The starting design is a 79-residue, three-helix minibinder set against a bacterial EVE domain-containing protein.

Target sequence: MVSEGDLVLVYYQDQPAVYARIEYIDPDIKKDWYQVTLQLLTIPSQTVTWILRASYIDGAPFTMGGKAMHLEEVKRITRQEKNKEEKPSKKTQGHGGKVIPFKKN

Starting binder: SEEFAERLARARERLYRDVIDEVFREYGDRLSEKKRKEILERFVERMYNEDDDEDAFSAEEMRKRIRRVLIEVVEEVLQ

Here is the predicted structure of the unmutated complex.
């Protein structure tokens, strides 16, 4: 879920166009719409405010000025990405094993 | 929560207040205080109840939309 402080990549007509930081997400009068302040990381940077539905902030495609657009979150890299590695051992265990445990004593 | 309500109030003031002030100034004395209250109540309800099919807007495009809807409401009240 994208929130204030996150980076997004702005796509314009299916092409990546510019990175932006979400500065503020403030509710609008229209239900489920938000006034999203973005700092576009151009040179020099620019600040814009777009009125977006909650789903558009999270990456659903939308149009603005008749042009197709969407946002893609730039996820932070965590230091614990490796802890999802499995012990292969797939093999043995399976256990299924070879029946050593059919011992017991 | 209280933080949410405060953020909403600030957002309304930034985007909406300048447009509302401009339109009310353009109409001037044609709008009594009573009419101004009625106009704002209708405007908020109309904006809140708009359809879900709308494109996203830049702030500039949204200001133009706010002005158009507000003027429509003013004219309805003034008939």
């Amino acid at each position: 879920m994208v929130s204030e402080g996150d980076l997004v990549l702005v796509y314009y007509q299916d092409q990546p166009a510019v990175y932006a930081r979400i500065e503020y997400i403030d509710p609008d009068i229209k239900k489920d719409w938000y006034q999203v302040t973005l700092q576009l990381l151009t040179i020099p940077s620019q600040t814009v405010t777009w009125i977006l539905r909650a789903s558009y902030i999270d990456g659903a495609p939308f149009t603005m000025g008749g042009k197709a657009m969407h946002l893609e979150e730039v996820k932070r890299i965590t230091r614990q990405e490796k802890n999802k590695e499995e012990k292969p051992s797939k093999k043995t265990q399976g256990h299924g094993g070879k029946v050593i445990p059919f011992k017991k004593n | 929560s209280e933080e949410f309500a405060e953020r909403l109030a600030r957002a309304r003031e930034r985007l909406y207040r300048d447009v509302i002030d401009e339109v009310f100034r353009e109409y001037g004395d044609r709008l009594s205080e009573k009419k101004r209250k009625e106009i704002l109540e209708r405007f908020v309800e109309r904006m809140y109840n708009e359809d879900d099919d709308e494109d996203a807007f830049s702030a500039e495009e949204m200001r133009k939309r706010i002005r158009r809807v507000l003027i429509e409401v003013v004219e309805e009240v003034l008939q």

On binder helix 1, Leu15 rests on target Gln35, and Tyr16 meets target Asp28 and Ile29. Helix 2 covers the target loop carrying Lys30 and Lys31. Further along, binder Ala56, Phe57 and Ala59 form backbone hydrogen bonds with target strand residues Thr63, Ile51 and Thr49, respectively. Nothing here is measured in a lab: both the structures and the effect of each mutation are computed predictions.

## Variant 1

The mutations are p.Glu54Asp, at a loop residue that grazes target Trp33 and Tyr56, and p.Ala59Leu, where helix 3 meets target Thr49. This variant is predicted to perform worse than the starting design, which remains the baseline.

Asp54 only brushes target Thr63, and Leu59 keeps alanine's contacts without finding new partners. The shorter acid or the extra bulk could be responsible.

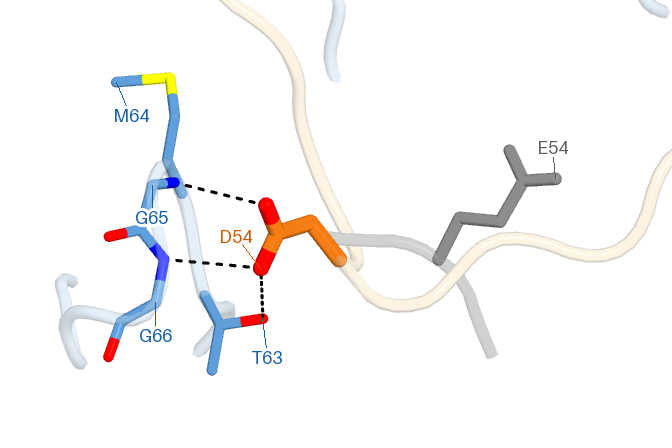
Close-up of p.Glu54Asp near target Thr63 to Gly66, with the old binder laid onto the new pose, the old side chain gray, the new one orange and target residues blue. Dashes in these pictures mark polar contacts in a single prediction; the text goes by what most predictions agree on, which may be fewer bonds.

## Variant 2

Here p.Leu15His replaces the leucine on target Gln35, and p.Tyr48Trp enlarges the ring on target Lys31. Versus the baseline, this is probably the weaker binder.

Both contacts survive, and His15 adds a hydrogen bond to target Gln35. That bond may not repay the loss of nonpolar surface, though the tryptophan could also contribute.

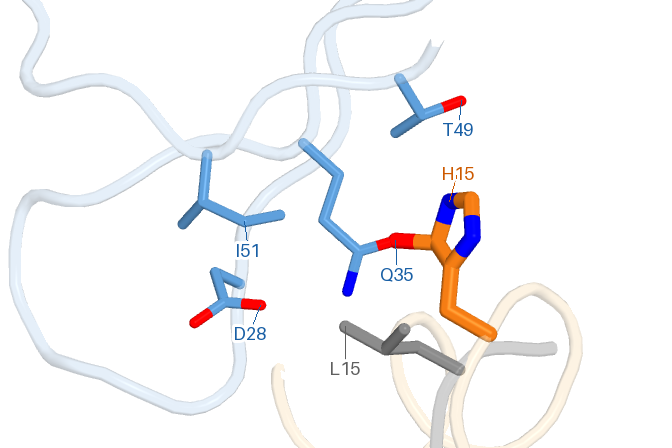
The p.Leu15His site with target Asp28, Gln35, Thr49 and Ile51.

## Variant 3

This variant pairs p.Leu15His, opposite target Gln35, with p.Glu54Tyr, at the fringe of target Trp33 and Tyr56. Carrying both, the binder is expected to attach far less firmly.

His15 lies against target Gln35 and Thr49 with no hydrogen bond. Tyr54 leans on target Arg53 and makes a backbone hydrogen bond with target Tyr56. Histidine is a shared suspect with variant 2, but the contacts don't explain the larger drop.

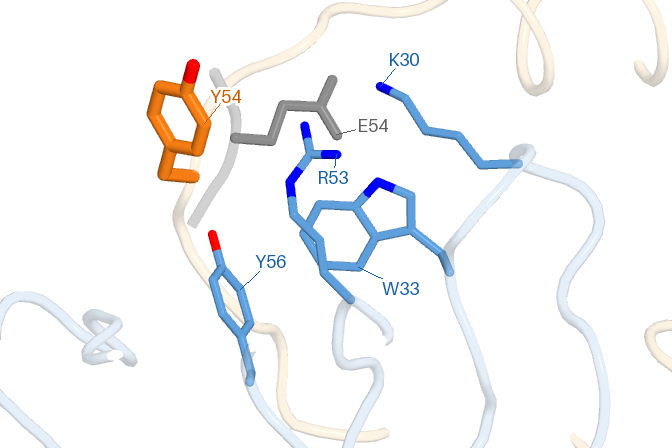
The p.Glu54Tyr site with target Lys30, Trp33, Arg53 and Tyr56.

## Variant 4

With p.Tyr16Phe, the residue hydrogen-bonded to target Asp28 loses its hydroxyl, while p.Phe57Ser removes the ring covering target Ile51. The computed verdict against the baseline: far worse.

No reliable bound pose emerges. Giving up a polar anchor and a hydrophobic contact together plausibly costs too much.

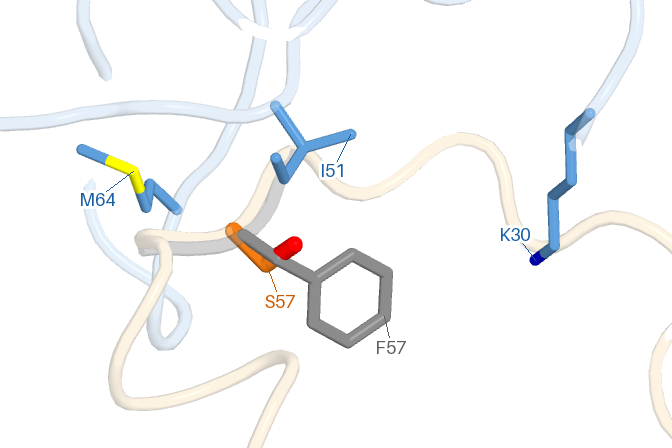
The p.Phe57Ser site with target Lys30, Ile51 and Met64.

## Variant 5

On its own, p.Leu15Gln swaps the leucine against target Gln35 for an amide. This one is dropped, with much weaker predicted binding.

Gln15 hydrogen-bonds to target Gln35 but no longer packs against it. That suggests nonpolar packing matters more here than a hydrogen bond, even opposite a polar residue.

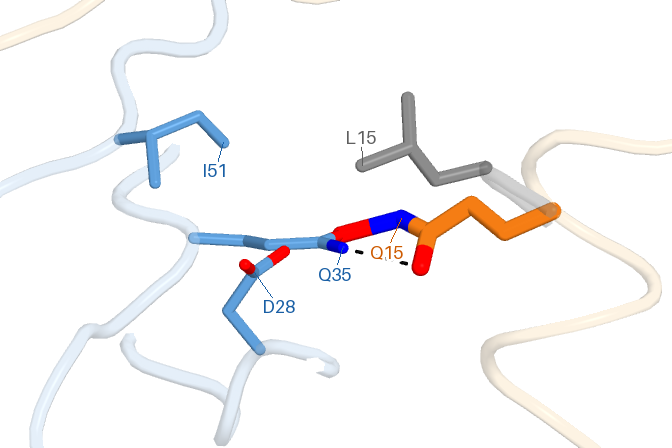
The p.Leu15Gln site with target Asp28, Gln35 and Ile51.

## Variant 6

Two helix 2 residues shrink: p.Val44Gly, which skims target Ile29, and p.Met47Ala, which rests on target Lys30. According to the prediction, the pair makes the binder worse at holding the target.

Gly44 has no stable contact, Ala47 just reaches target Ile29, and binder Ala56 and Phe57 lose some packing. Both the missing methionine and glycine's tendency to loosen helices are plausible causes.

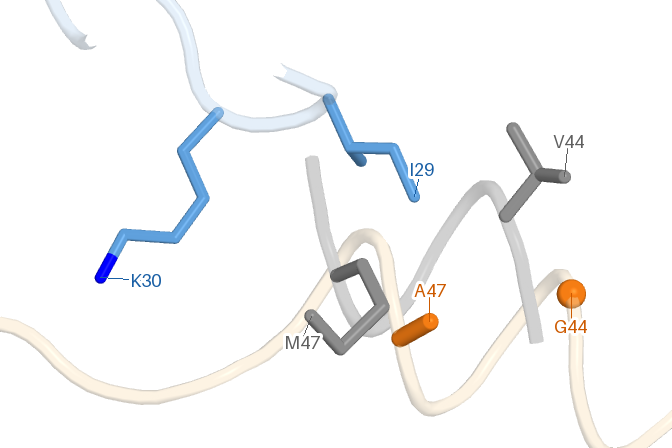
The p.Met47Ala and p.Val44Gly sites with target Ile29 and Lys30.

## Variant 7

The single mutation p.Asp55Glu lengthens a loop residue hydrogen-bonded to target Thr63. The variant is predicted to perform on par with the baseline and is not kept.

Glu55 lies along target Thr63 and Met64 and hydrogen-bonds to the backbone of target Gly65 and Gly66. Binder Glu54 gains a salt bridge to target Arg53, but binder Ala56 leaves target Tyr56, so gains and losses may cancel.

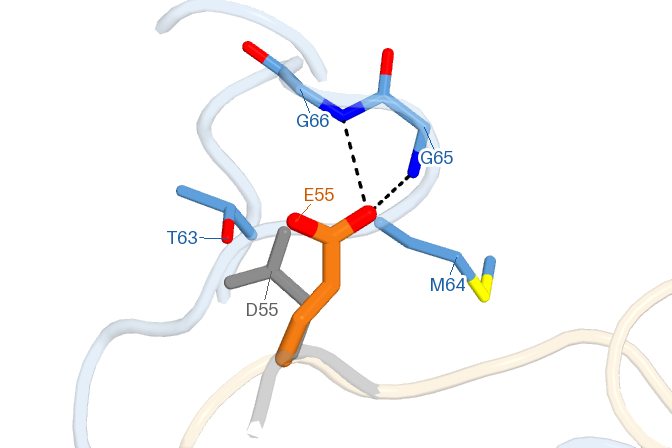
The p.Asp55Glu site with target Thr63, Met64, Gly65 and Gly66.

## Variant 8

Here p.Ala56Met enlarges the residue nestled among target Tyr56, Phe62 and Met64, and p.Ala59Gly removes the methyl on target Thr49. Versus the baseline, this is the weaker predicted binder.

Met56 additionally reaches target Trp33, Leu52 and Arg53, while Gly59 keeps only its backbone bond. Methionine may crowd the site, or glycine may cost packing and helix stability.

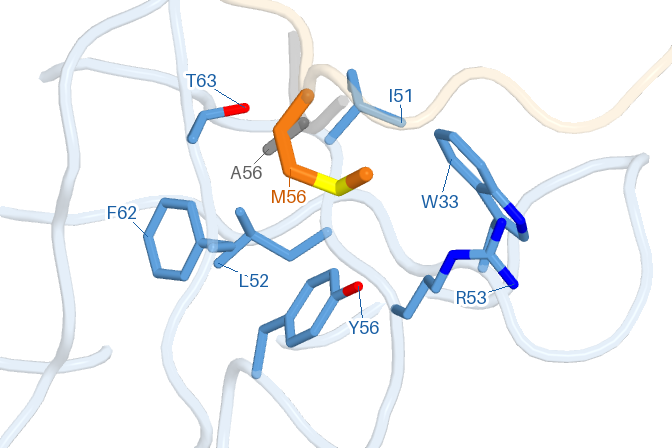
The p.Ala56Met site with target residues including Trp33, Leu52, Arg53, Tyr56 and Phe62.

## Variant 9

Next, p.Ala56Leu alters that same alanine beside target Phe62, and p.Arg7His changes a helix 1 residue with no lasting target contact. With these, the binder is expected to attach far less firmly.

Its placement becomes uncertain. Branched leucine may fit poorly in an alanine-sized space, consistent with variant 8, although neither variant isolates position 56.

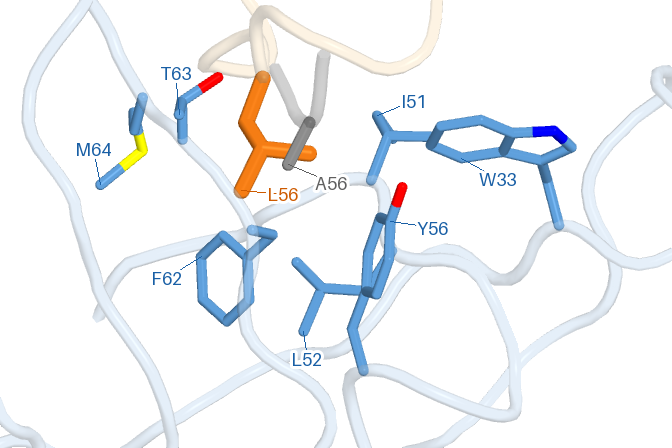
The p.Ala56Leu site with target residues including Trp33, Tyr56, Phe62 and Met64.

## Variant 10

This variant combines p.Tyr16Phe, facing target Asp28 and Ile29, with p.Ala59Asn, facing target Thr49. Predicted result relative to the baseline: far worse.

There is no trustworthy pose to inspect. Both Phe16 variants end this way, which points to the tyrosine's bond with target Asp28, but each carries a second mutation.

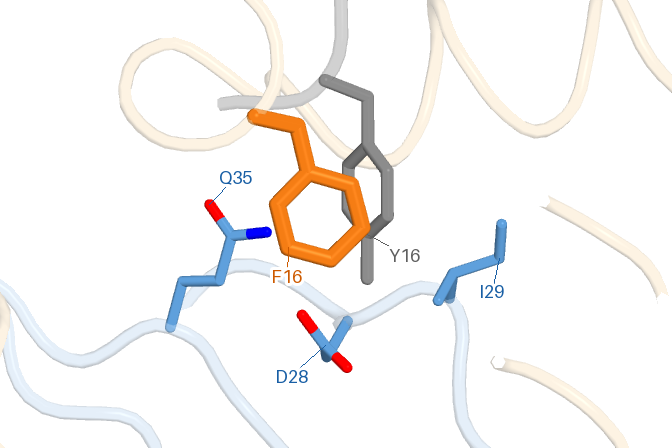
The p.Tyr16Phe site with target Asp28, Ile29 and Gln35.

## Variant 11

The mutations are p.Phe4Tyr, at a residue without a consistent target partner, and p.Asp55Asn, at the hydrogen bond to target Thr63. The prediction is no gain, no loss, so the baseline stays.

Tyr4 settles on target Pro27, and Asn55 preserves the hydrogen bond. A negative charge at position 55 seems dispensable in this setting.

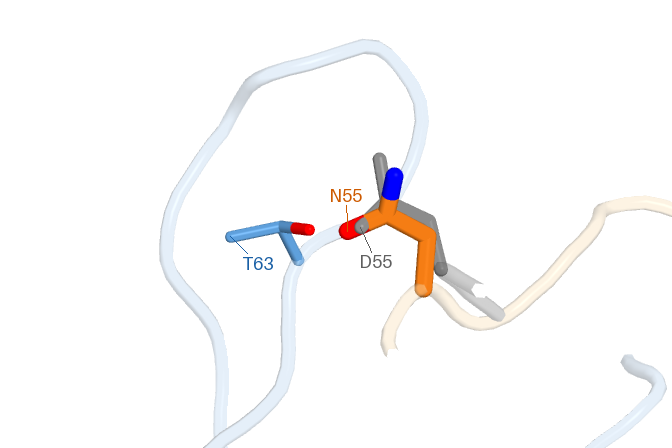
The p.Asp55Asn site with target Thr63.

## Variant 12

Here p.Leu15Phe puts a ring where leucine meets target Gln35, and p.Glu54Gln neutralizes the acid grazing target Trp33 and Tyr56. As modelled, the binder becomes worse at holding the target.

Phe15 spreads across target Gln35, Thr49 and Ile51, while Gln54 only brushes target Trp33. The ring may fit less well despite its reach, or the lost charge may matter.

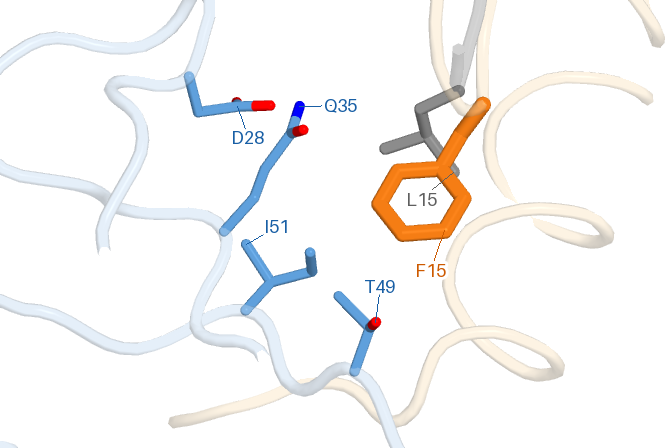
The p.Leu15Phe site with target Asp28, Gln35, Thr49 and Ile51.

## Variant 13

This variant joins p.Asp55Glu, at target Thr63, with p.Phe57Leu, at target Ile51. It is predicted to perform better than the baseline, and both mutations carry forward.

Glu55 hydrogen-bonds to target Thr63 and the backbone of target Gly65 and Gly66. Leu57 retains the backbone bond and packing with target Ile51. Since p.Asp55Glu alone is neutral, leucine probably makes the difference, by itself or together with glutamate, perhaps by fitting the strand more easily.

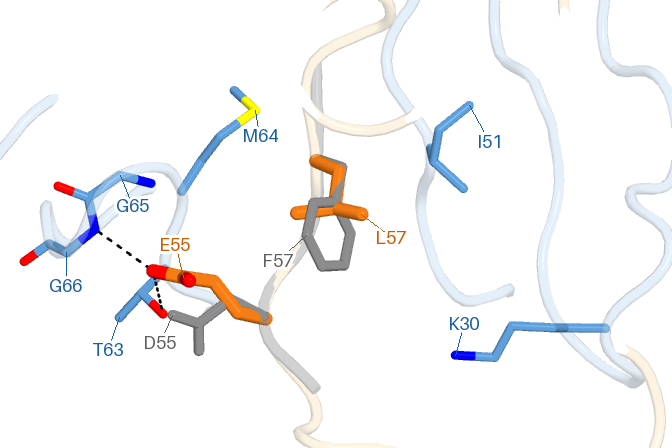
The p.Asp55Glu and p.Phe57Leu sites with target Lys30, Ile51 and Thr63 to Gly66.

## Variant 14

On this baseline, p.Arg12Phe and p.Glu50Ser replace residues in marginal contact with target Ile29 and Lys30, respectively. The result is the stronger predicted binder and becomes the baseline.

Phe12 presses against target Ile29, while Ser50 stays peripheral. Binder Arg14 gains a salt bridge to target Asp26, and binder Ala11 and Arg14 hydrogen-bond to target Gln35. Covering the isoleucine may seat helix 1 better, though the serine's share is unknown.

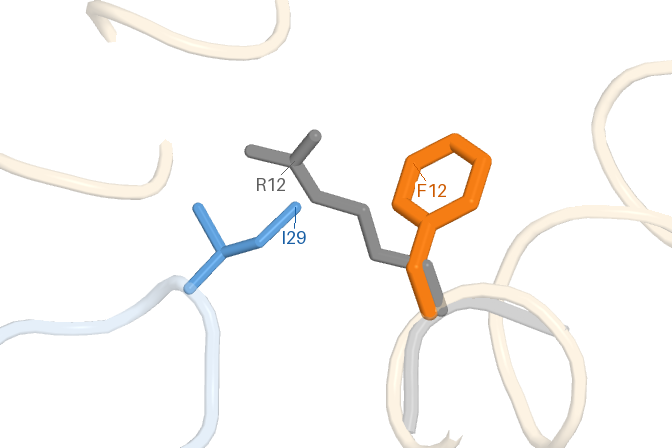
The p.Arg12Phe site with target Ile29.

## Variant 15

The single mutation p.Arg65Val replaces a helix 3 arginine lying near target Lys30. Carrying it, the binder is expected to attach more firmly, so it joins the baseline.

Val65 makes no regular contact with the target. The gain most likely comes from removing repulsion between two positive charges.

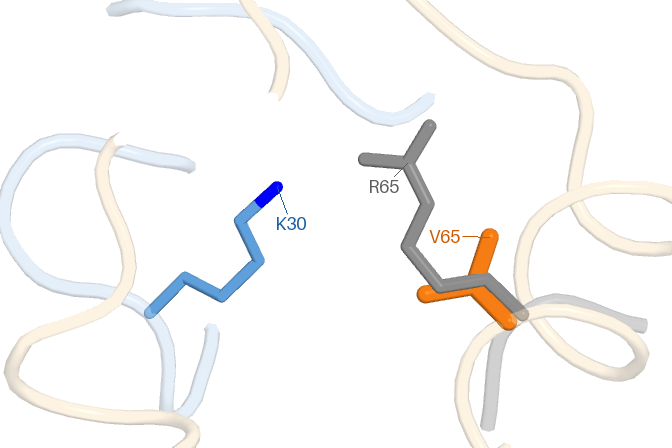
The p.Arg65Val site with target Lys30.

## Variant 16

Here p.Glu55Gln changes the acid spanning target Thr63 to Gly66, and p.Met62Arg changes the methionine on target Lys30 and Ile51. The computed verdict against the baseline: worse, so neither is kept.

Gln55 touches only target Thr63 and loses its hydrogen bonds. Arg62 forms a salt bridge with target Asp28 but brings positive charge back beside target Lys30. The lost bonds or the repulsion could outweigh that bridge.

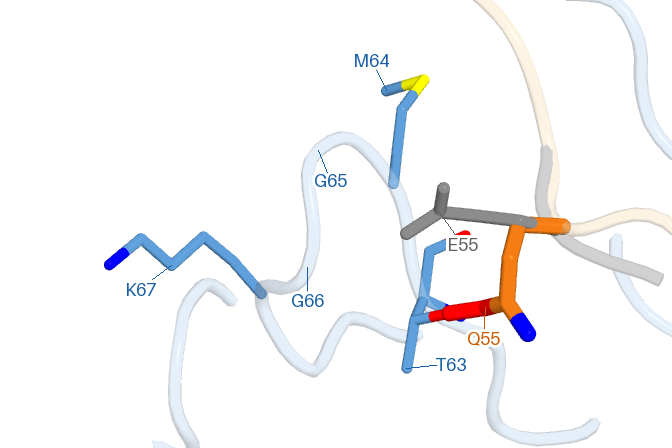
The p.Glu55Gln site with target Thr63 to Lys67.

## The final design and what the target favors

The best design is variant 15, predicted to bind far better than the start. It carries p.Arg12Phe, p.Glu50Ser, p.Asp55Glu, p.Phe57Leu and p.Arg65Val.

Final binder: SEEFAERLARAFERLYRDVIDEVFREYGDRLSEKKRKEILERFVERMYNSDDDEEALSAEEMRKVIRRVLIEVVEEVLQ

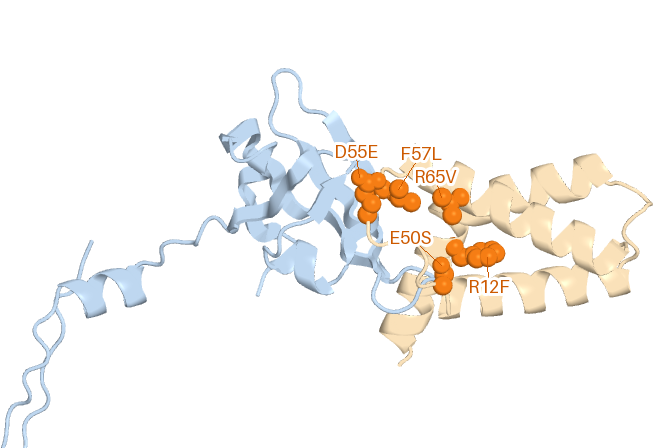
The whole final complex, with the target pale blue, the binder pale orange and side chains that differ from the start as orange spheres.

On binder helix 1, the predictions favor leucine at 15 against target Gln35 and Ile51, tyrosine at 16 for target Asp28, and probably a hydrophobic ring at 12 over target Ile29. Binder Arg7 and Arg14 pair with target Asp26, while binder Met47 and Met62 give target Lys30 uncharged neighbors.

Along the target's strands, they favor backbone hydrogen bonds from binder positions 56, 57 and 59, with alanine at 56 and 59 and a medium hydrophobic side chain at 57. Position 55 suits a hydrogen-bond acceptor, with glutamate alongside Leu57 the best combination seen.

The predictions argue against polar residues at 15 and positive charge near target Lys30. Less certainly, because those mutations come in pairs, they also disfavor a ring at 15, bulk at 56, glycine in the helices and losing the Tyr16 hydroxyl.